Changing a minibinder against a YlbF family regulator

The surface this binder covered was a mostly helical face of the YlbF family regulator from Candidatus Glassbacteria, where nonpolar side chains lay among charged and polar ones. The binder, 85 residues long, met it with its first and third helices and a few loop residues. All structures were computed, and each effect on binding was judged from a predicted interface rather than measured.

Target sequence: MDVDSSARELGRLIAQTPEYKYYSQCAKDVDQDEETSRLLQNLKACEQEVMEAQKQGRDISEEMKAAYTRQLQEVQGKSMIKALIASQENYLKLMDKVNQRISEGIRDGAQSRIITNF

Starting binder sequence: QSISARTAFRIVVSALRPKFNILLAVMDDPEKRRALRAKFEEFERVVAEGEEIADDDEPDSDPQLSRLAIQAIRIFLDLLRELAQ

Modelled complex:
């Protein structure tokens, strides 16, 4: 099996994991929920306001801090957001392991075969 | 062409560093600031390691940069969970 075929098969296997499926569903649920999507947009607007002030060297007012904190708390209070974050963490653990195995395979090949340069 | 691991790592860092900076600018609660500062230090150590790997051209640089990008995201997600307490 060549590198291209092996990479495609790995992608198929990843897509069939419960980690990927649940993360994908949580992301879809958030996108489809109007209230949660609105809260995320409000938080993004607060973020952009703070970023613009920082870019211009302006102080972040107490009103701006309170608005950002309030929006962050509203977003973090949504059960859909908690589920999305937890599912993303589980999916990222899977992908970390996948990348670890790829790294191990490359180093094994480089130490025994490629480094000797036949 | 596909996106290189170096480019993907830089994209993650450029997306996350502003979010840390926003939180550092707005967080006044001392306990939450301590957690934030600890996570930001972890994040910056990951960034420094990634820059070093990107420069050293090790045989497994691409998957290691991918792991560091993932770790940077996980650090930020862990921070969000701590701030939600």
């Amino acid at each position: 099996m060549d590198v291209d075929s092996s990479a495609r098969e790995l992608g198929r296997l990843i897509a069939q994991t419960p980690e990927y499926k649940y993360y994908s569903q949580c992301a879809k649920d958030v996108d489809q929920d109007e209230e949660t999507s609105r809260l995320l947009q409000n938080l993004k607007a607060c973020e952009q306001e703070v970023m613009e002030a920082q870019k211009q060297g302006r102080d972040i007012s107490e009103e701006m801090k309170a608005a950002y904190t309030r929006q962050l708390q509203e977003v973090q209070g949504k059960s859909m957001i908690k589920a999305l974050i937890a599912s993303q963490e589980n999916y990222l653990k899977l992908m970390d392991k996948v990348n670890q195995r790829i790294s191990e395979g490359i180093r094994d090949g480089a130490q025994s075969r490629i480094i000797t340069n036949f | 062409q596909s996106i290189s691991a170096r480019t993907a790592f830089r994209i993650v860092v450029s997306a996350l560093r502003p979010k840390f900076n926003i939180l550092l600018a707005v967080m006044d609660d001392p306990e939450k600031r301590r957690a934030l500062r600890a996570k930001f230090e972890e994040f910056e150590r990951v960034v420094a390691e990634g820059e070093e790997i990107a420069d050293d051209d090790e045989p497994d640089s691409d998957p290691q940069l991918s792991r560091l990008a993932i770790q940077a995201i996980r650090i930020f997600l862990d921070l969000l969970r701590e701030l939600a307490q």

The binder's first helix rested on target E47, V50, M51 and Y68. Its third helix ran past target Q76 and along the stretch from I85 to I106, while the preceding loop reached target R107. Each mutant was made from the best design so far, called the parent sequence, and compared with it.

The first mutant carried S66T, and its predicted hold on the target was neither firmer nor looser. Threonine added a methyl group to the third helix and settled against target N99, which serine had only grazed. Meanwhile, binder D60 lost its hydrogen bond to target S103 and binder P59 left target A110, so gains and losses may have cancelled. The parent sequence stayed as it was.

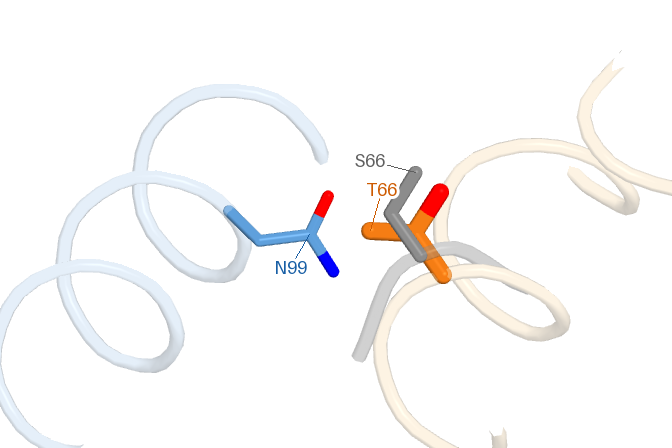
S66T beside target N99, with the old side chain in gray, the new one in orange and the target in blue. These views use one predicted model apiece and draw its polar contacts as dashes; a bond that most other predictions lack is treated as absent in the text.

L80P rendered the binder far less potent in predicted binding. Binder L80 had made a backbone hydrogen bond to target Q76, but the mutant could not be placed reliably on the target. Proline lacks the amide hydrogen that a helix uses, so it probably disturbed the third helix. The change was dropped.

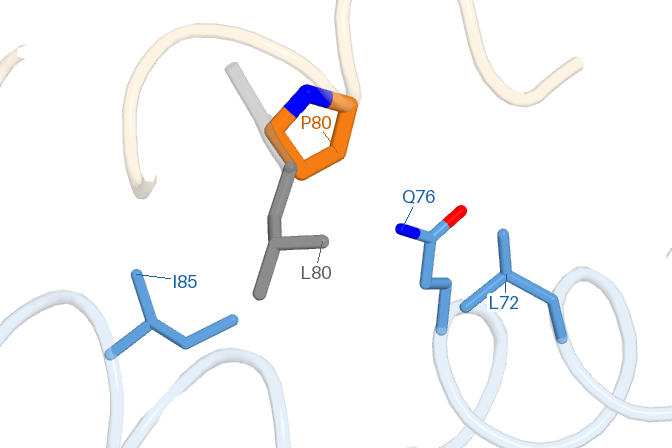
L80P with target L72, Q76 and I85.

Taken on its own, R81M appeared to favor binding in the prediction. This third-helix position gave up a salt bridge with target E89 and lay against target I85, which binder L80 now also touched. A flexible, nonpolar methionine plausibly covered that isoleucine better than a charged arginine could. This mutant became the parent sequence.

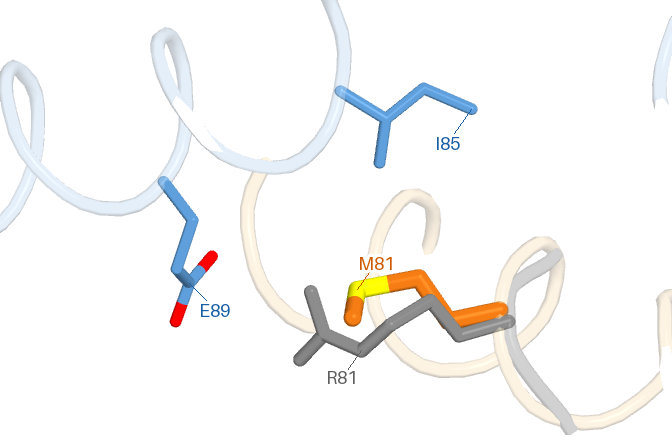
R81M with target I85 and E89.

With L23P, E58M, D60E and D78E, the modelled hold was far looser than that of the parent sequence. Binder D60 had bonded to target S103 and paired with R107, whereas the longer glutamate found no steady partner despite its identical charge. Binder P23 still touched target Y68 but may have strained the first helix. Neither cause was isolated, and all four changes were discarded.

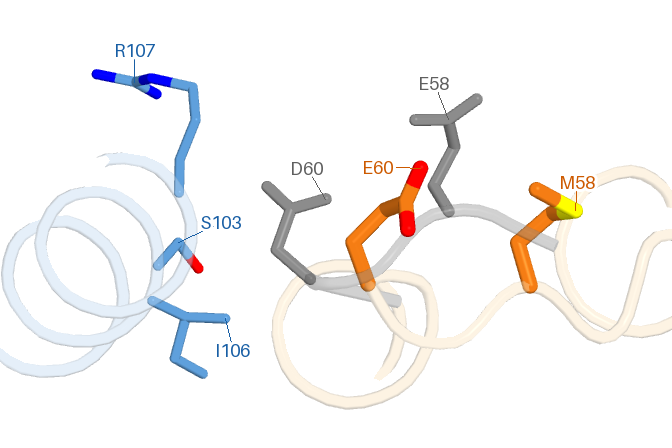
D60E and E58M with target S103, I106 and R107.

L23K, D60W and L80F made the binder much less potent in computed binding, and none was kept. Tryptophan in the loop touched target I106 but gave up the polar links to S103 and R107. Lysine replaced nonpolar contact with target Y68 by a hydrogen bond. Phenylalanine added contact with target L72, yet any benefit was apparently outweighed.

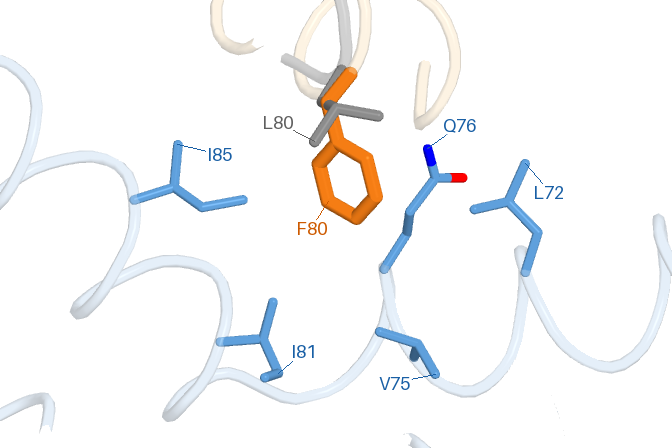
L80F among target L72, V75, Q76, I81 and I85.

Taken together, P18S, R67Q and R74D were predicted to disfavor binding strongly and were set aside. In the parent sequence, binder R67 and R74 formed salt bridges from the third helix to target D96 and E89. Glutamine only brushed its neighbors, and aspartate put a negative charge near target E89. Losing the charge pairing seemed the likeliest cause, since binder position 18 hardly met target M51 either way.

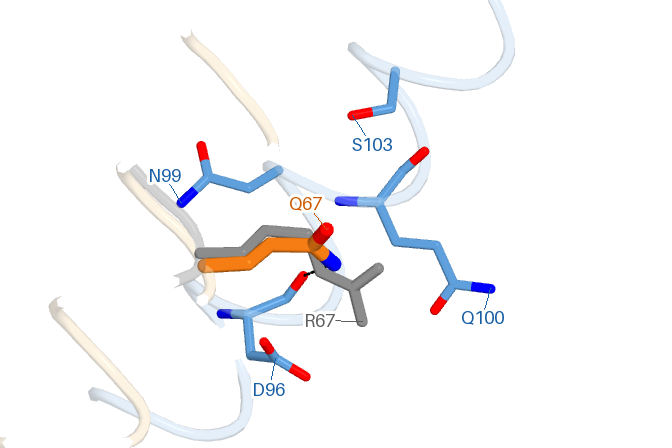
R67Q with target D96, N99, Q100 and S103.

The mutant carrying P59M, R67A, I70F and L83A had a far looser predicted hold. Alanine at binder position 67 removed the salt bridge to target D96, and phenylalanine also lost D96 while staying on L92 and M95. The loop slipped from target A110 and S103. Any of these losses could have contributed, and the parent sequence was retained.

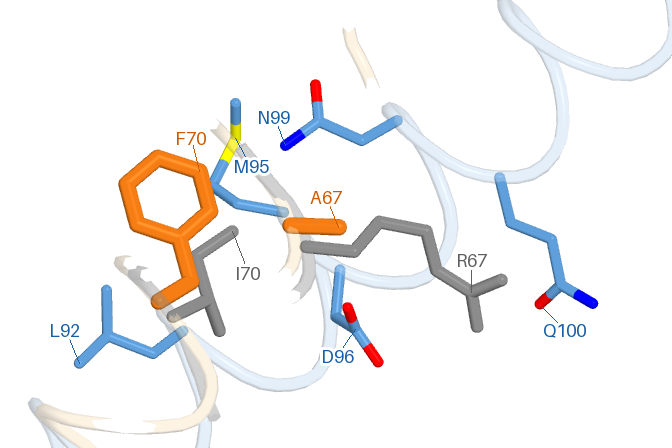
I70F and R67A with target L92, M95, D96, N99 and Q100.

D60S, R74E, M81A and L83Y left the binder far less potent in modelled binding and were not carried forward. Serine lost the salt bridge to target R107, glutamate lost the one to E89, and alanine no longer reached I85. Tyrosine's new contact with target L72 was apparently small compensation.

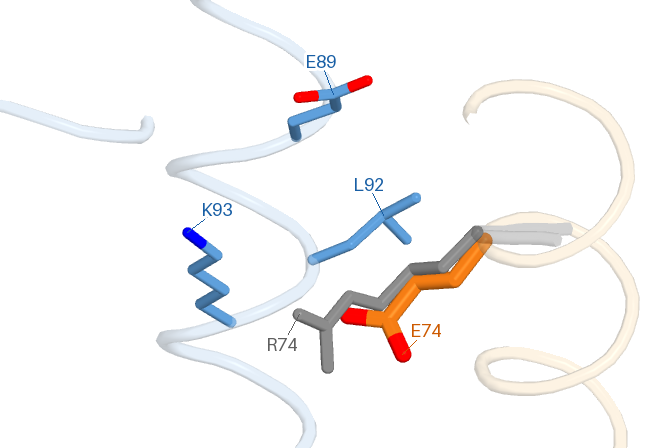
R74E with target E89, L92 and K93.

As a group, E58H, P59E, L80F and L83F appeared to disfavor predicted binding heavily and were rejected. Binder F80 spread onto target L72 and I81, but near the altered loop, binder D60 lost close contact with target R107 and binder Q64 lost its hydrogen bond to target S103. Removing a rigid proline may have unsettled that end of the interface.

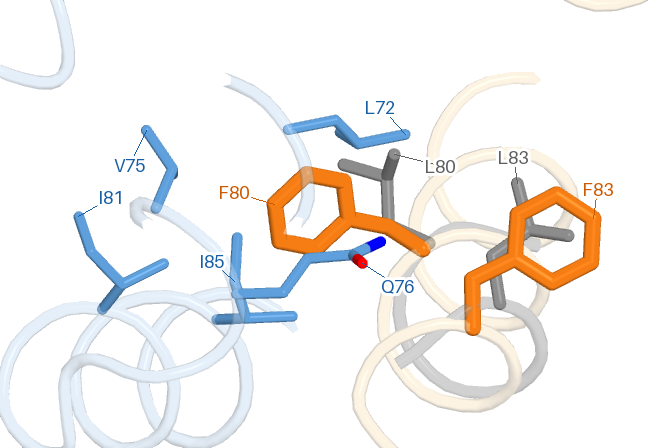
L80F and L83F with target L72, V75, Q76, I81 and I85.

Judged against the parent sequence, the mutant with P18A, S66T and D78N had a firmer computed hold. Asparagine removed a negative charge from the third helix near target E89, which binder L77 and M81 now touched. Threonine again met target N99, and alanine, like proline, only skimmed target M51. Since S66T alone had been neutral earlier, reduced repulsion or a steadier first helix with alanine seemed more likely explanations. All three changes entered the parent sequence.

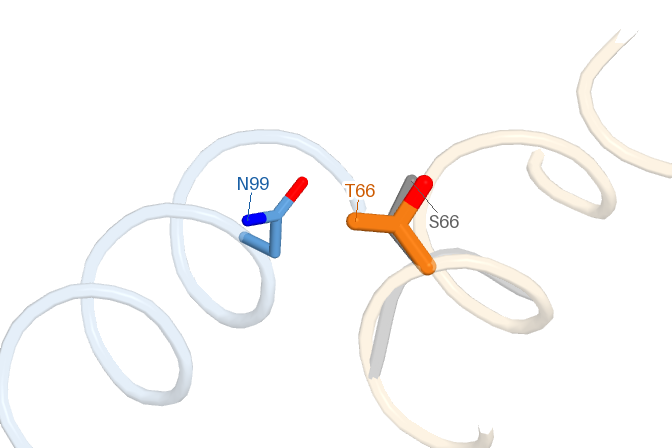
S66T beside target N99.

A25V, I70F, Q71D and L77F rendered the binder far less potent in predicted binding and were dropped. Aspartate brought a negative charge near target D96. Phenylalanine at binder position 70 lost target D96, and the one at 77 shifted from target I85 and E89 toward L92. Repulsion and ill-fitting rings may both have mattered, despite valine's fuller contact with target Q54 and I60.

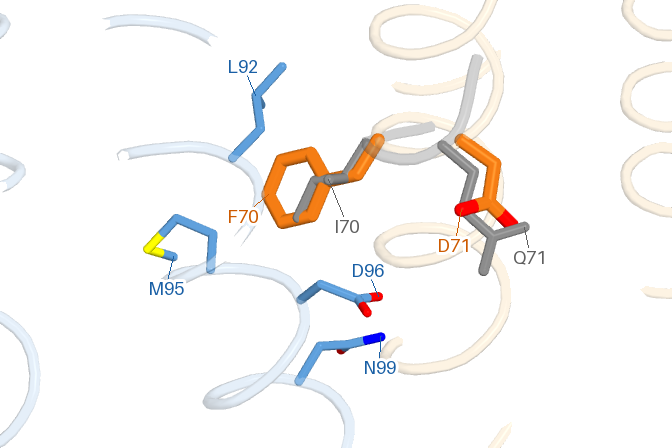
I70F and Q71D with target L92, M95, D96 and N99.

Together, K19V, D60H and T66V were computed to disfavor binding severely, so the parent sequence stood. Binder K19 and D60 had formed salt bridges with target E47 and R107, and losing both charges was a plausible cause. No dependable arrangement of the complex emerged, which left the new contacts unknown.

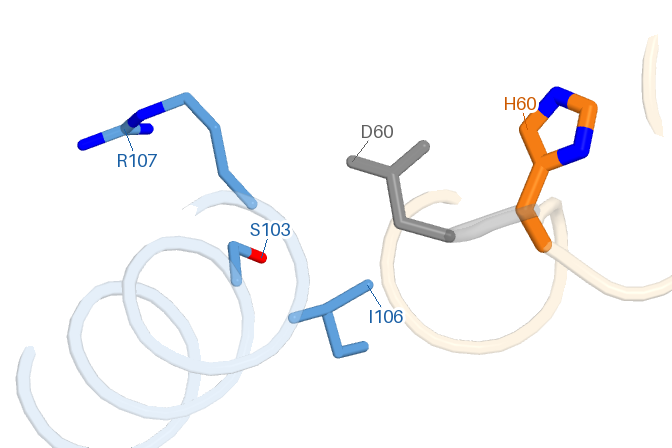
D60H with target S103, I106 and R107.

With A25G, V26N and D28N, the expected hold was far looser, and this mutant too was discarded. Its placement was uncertain, but binder V26 had nestled against target V50, K65 and Y68, and binder D28 had paired with that lysine. A polar group on a nonpolar patch, a lost charge and a flexible glycine near the first helix's end could each have hurt.

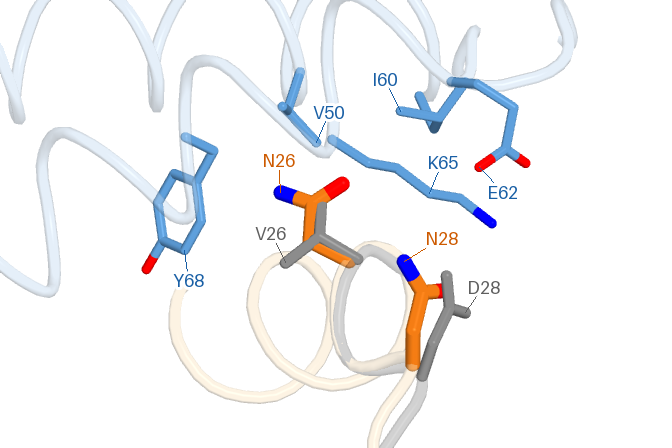
V26N and D28N, overlaid on the parent's pose, with target V50, I60, E62, K65 and Y68.

A84N made the binder neither more nor less potent in modelled binding and was not kept. At the end of the third helix, asparagine preserved alanine's contact with target Q76 and added a hydrogen bond to its backbone. Such a bond may do little more than replace one made with water.

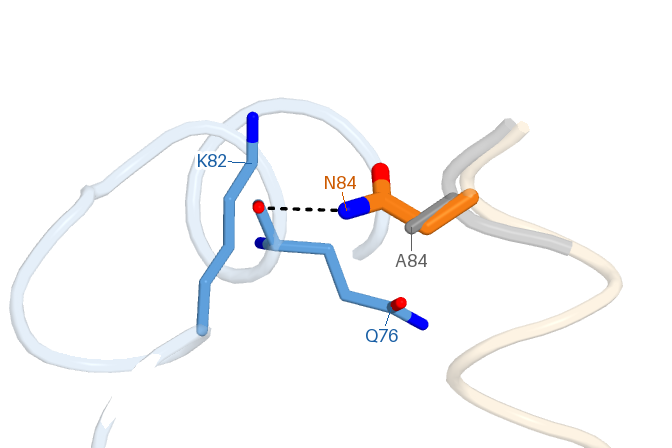
A84N with target Q76 and K82.

In combination, V26D, I70Y and M81Y appeared to disfavor computed binding greatly, and none was retained. The binder sat differently on the target. Aspartate paired with target K65 but abandoned V50 and Y68, binder Y70 moved from target M95 and D96 toward Q88 and E89, and binder Y81 found no stable contact. The new polar bonds seemingly could not replace the earlier nonpolar fit.

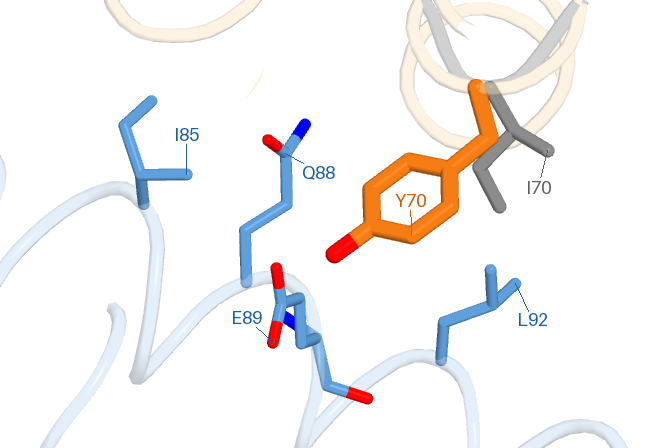
I70Y, with the old binder overlaid on the new pose, beside target I85, Q88, E89 and L92.

The mutant with I22P, P63A, N78M and A84P had a predicted hold about as firm as that of the parent sequence, which stayed in place. Proline at binder position 22 kept all of isoleucine's partners. Alanine at 63 kept target S103 but lost N99, I102 and I106, perhaps offset by gains elsewhere at target M51 and A110. A new proline in a helix was thus not always costly.

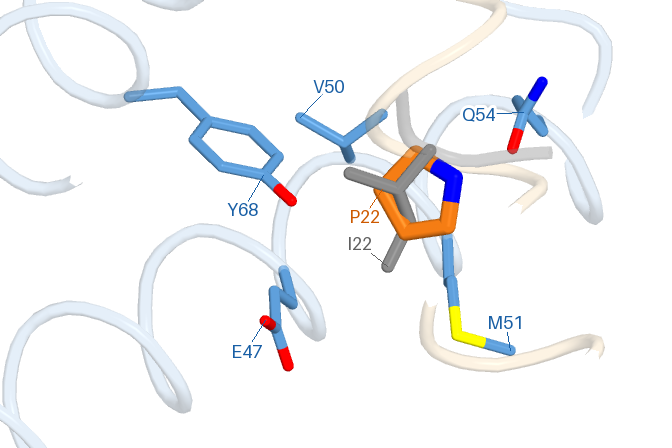
I22P with target E47, V50, M51, Q54 and Y68.

A18S left the binder's predicted potency essentially unchanged and was not adopted. Both side chains made only glancing contact with target M51, suggesting that this first-helix position cared little which of the two it carried.

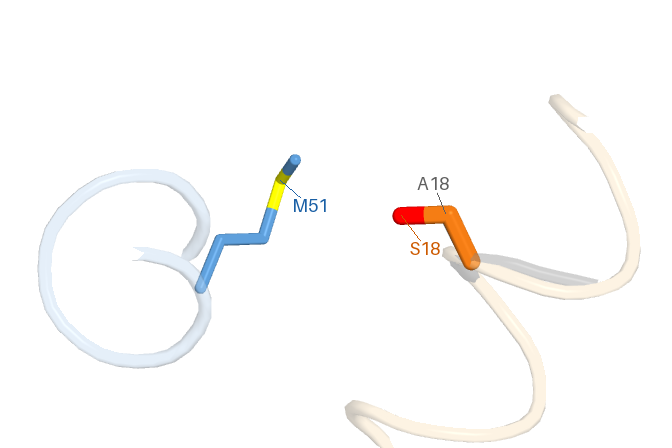
A18S beside target M51.

Taken together, I11R, I22V, P63V and N78Q appeared to favor binding in the model. Glutamine, one carbon longer than asparagine, lay against target E89 and hydrogen-bonded to it. Binder V22 kept isoleucine's partners, binder V63 kept target N99, I102 and S103 but lost I106, and binder R11 had no lasting target contact. The new bond offered a plausible explanation, though no mutant tested it alone. All four changes joined the parent sequence.

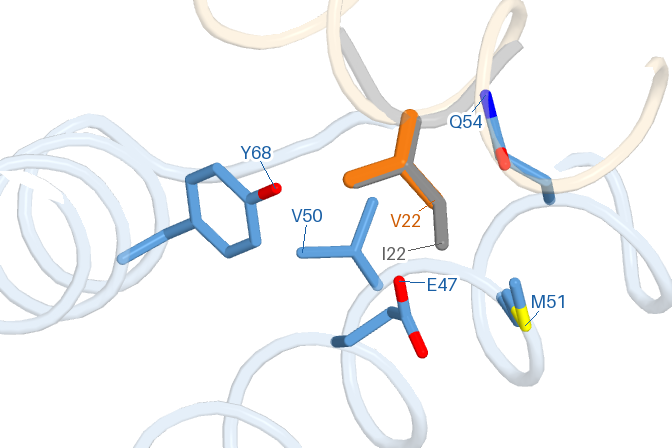
I22V with target E47, V50, M51, Q54 and Y68.

With S61A, the computed hold was neither firmer nor looser. Neither serine nor alanine engaged the target steadily from the start of the third helix, which probably explained the indifference. Serine stayed.

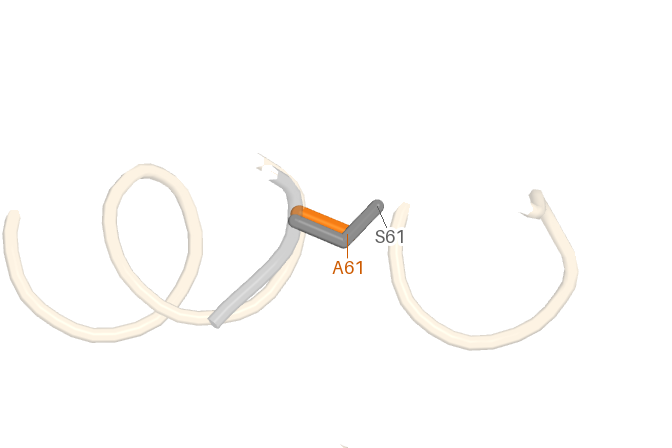
S61A, with no target residue near enough to be drawn.

The best design overall differed from the start by I11R, P18A, I22V, P63V, S66T, D78Q and R81M. It was predicted to bind far better than the starting binder, and its interface was modelled with confidence.

Final binder sequence: QSISARTAFRRVVSALRAKFNVLLAVMDDPEKRRALRAKFEEFERVVAEGEEIADDDEPDSDVQLTRLAIQAIRIFLQLLMELAQ

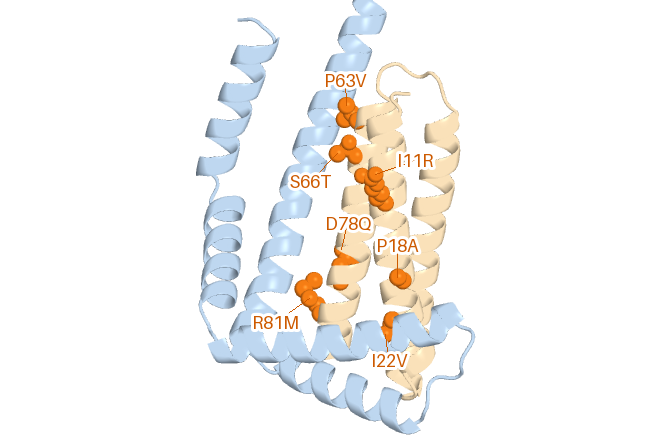
The final complex, with the target in pale blue, the binder in pale orange and the side chains that differ from the start as orange spheres.

The predictions favored a binder with moderately sized nonpolar side chains on both contacting helices. On the first, binder V22, L23 and V26 covered the patch around target V50, M51 and Y68. On the third, binder I70, I73, L77, L80 and M81 followed target M95, L92 and I85. Methionine at 81 was the only improvement shown by a single change.

Around those contacts, the predictions favored complementary charges: binder K19 with target E47, binder D28 with target K65, binder D60 with target R107, and binder R67 and R74 with target D96 and E89. The better designs also came to carry a neutral amide at binder position 78, facing target E89. Binder positions 18, 61, 66 and 84 tolerated the modest single changes tried.

What the predictions disfavored was proline at binder position 80 and, on the less direct evidence of combined changes, replacing D60, removing the arginines at 67 and 74, making 26 polar, or putting aromatic rings at 70, 77, 80 or 81. They likewise argued against new acidic side chains opposite target E89 and D96.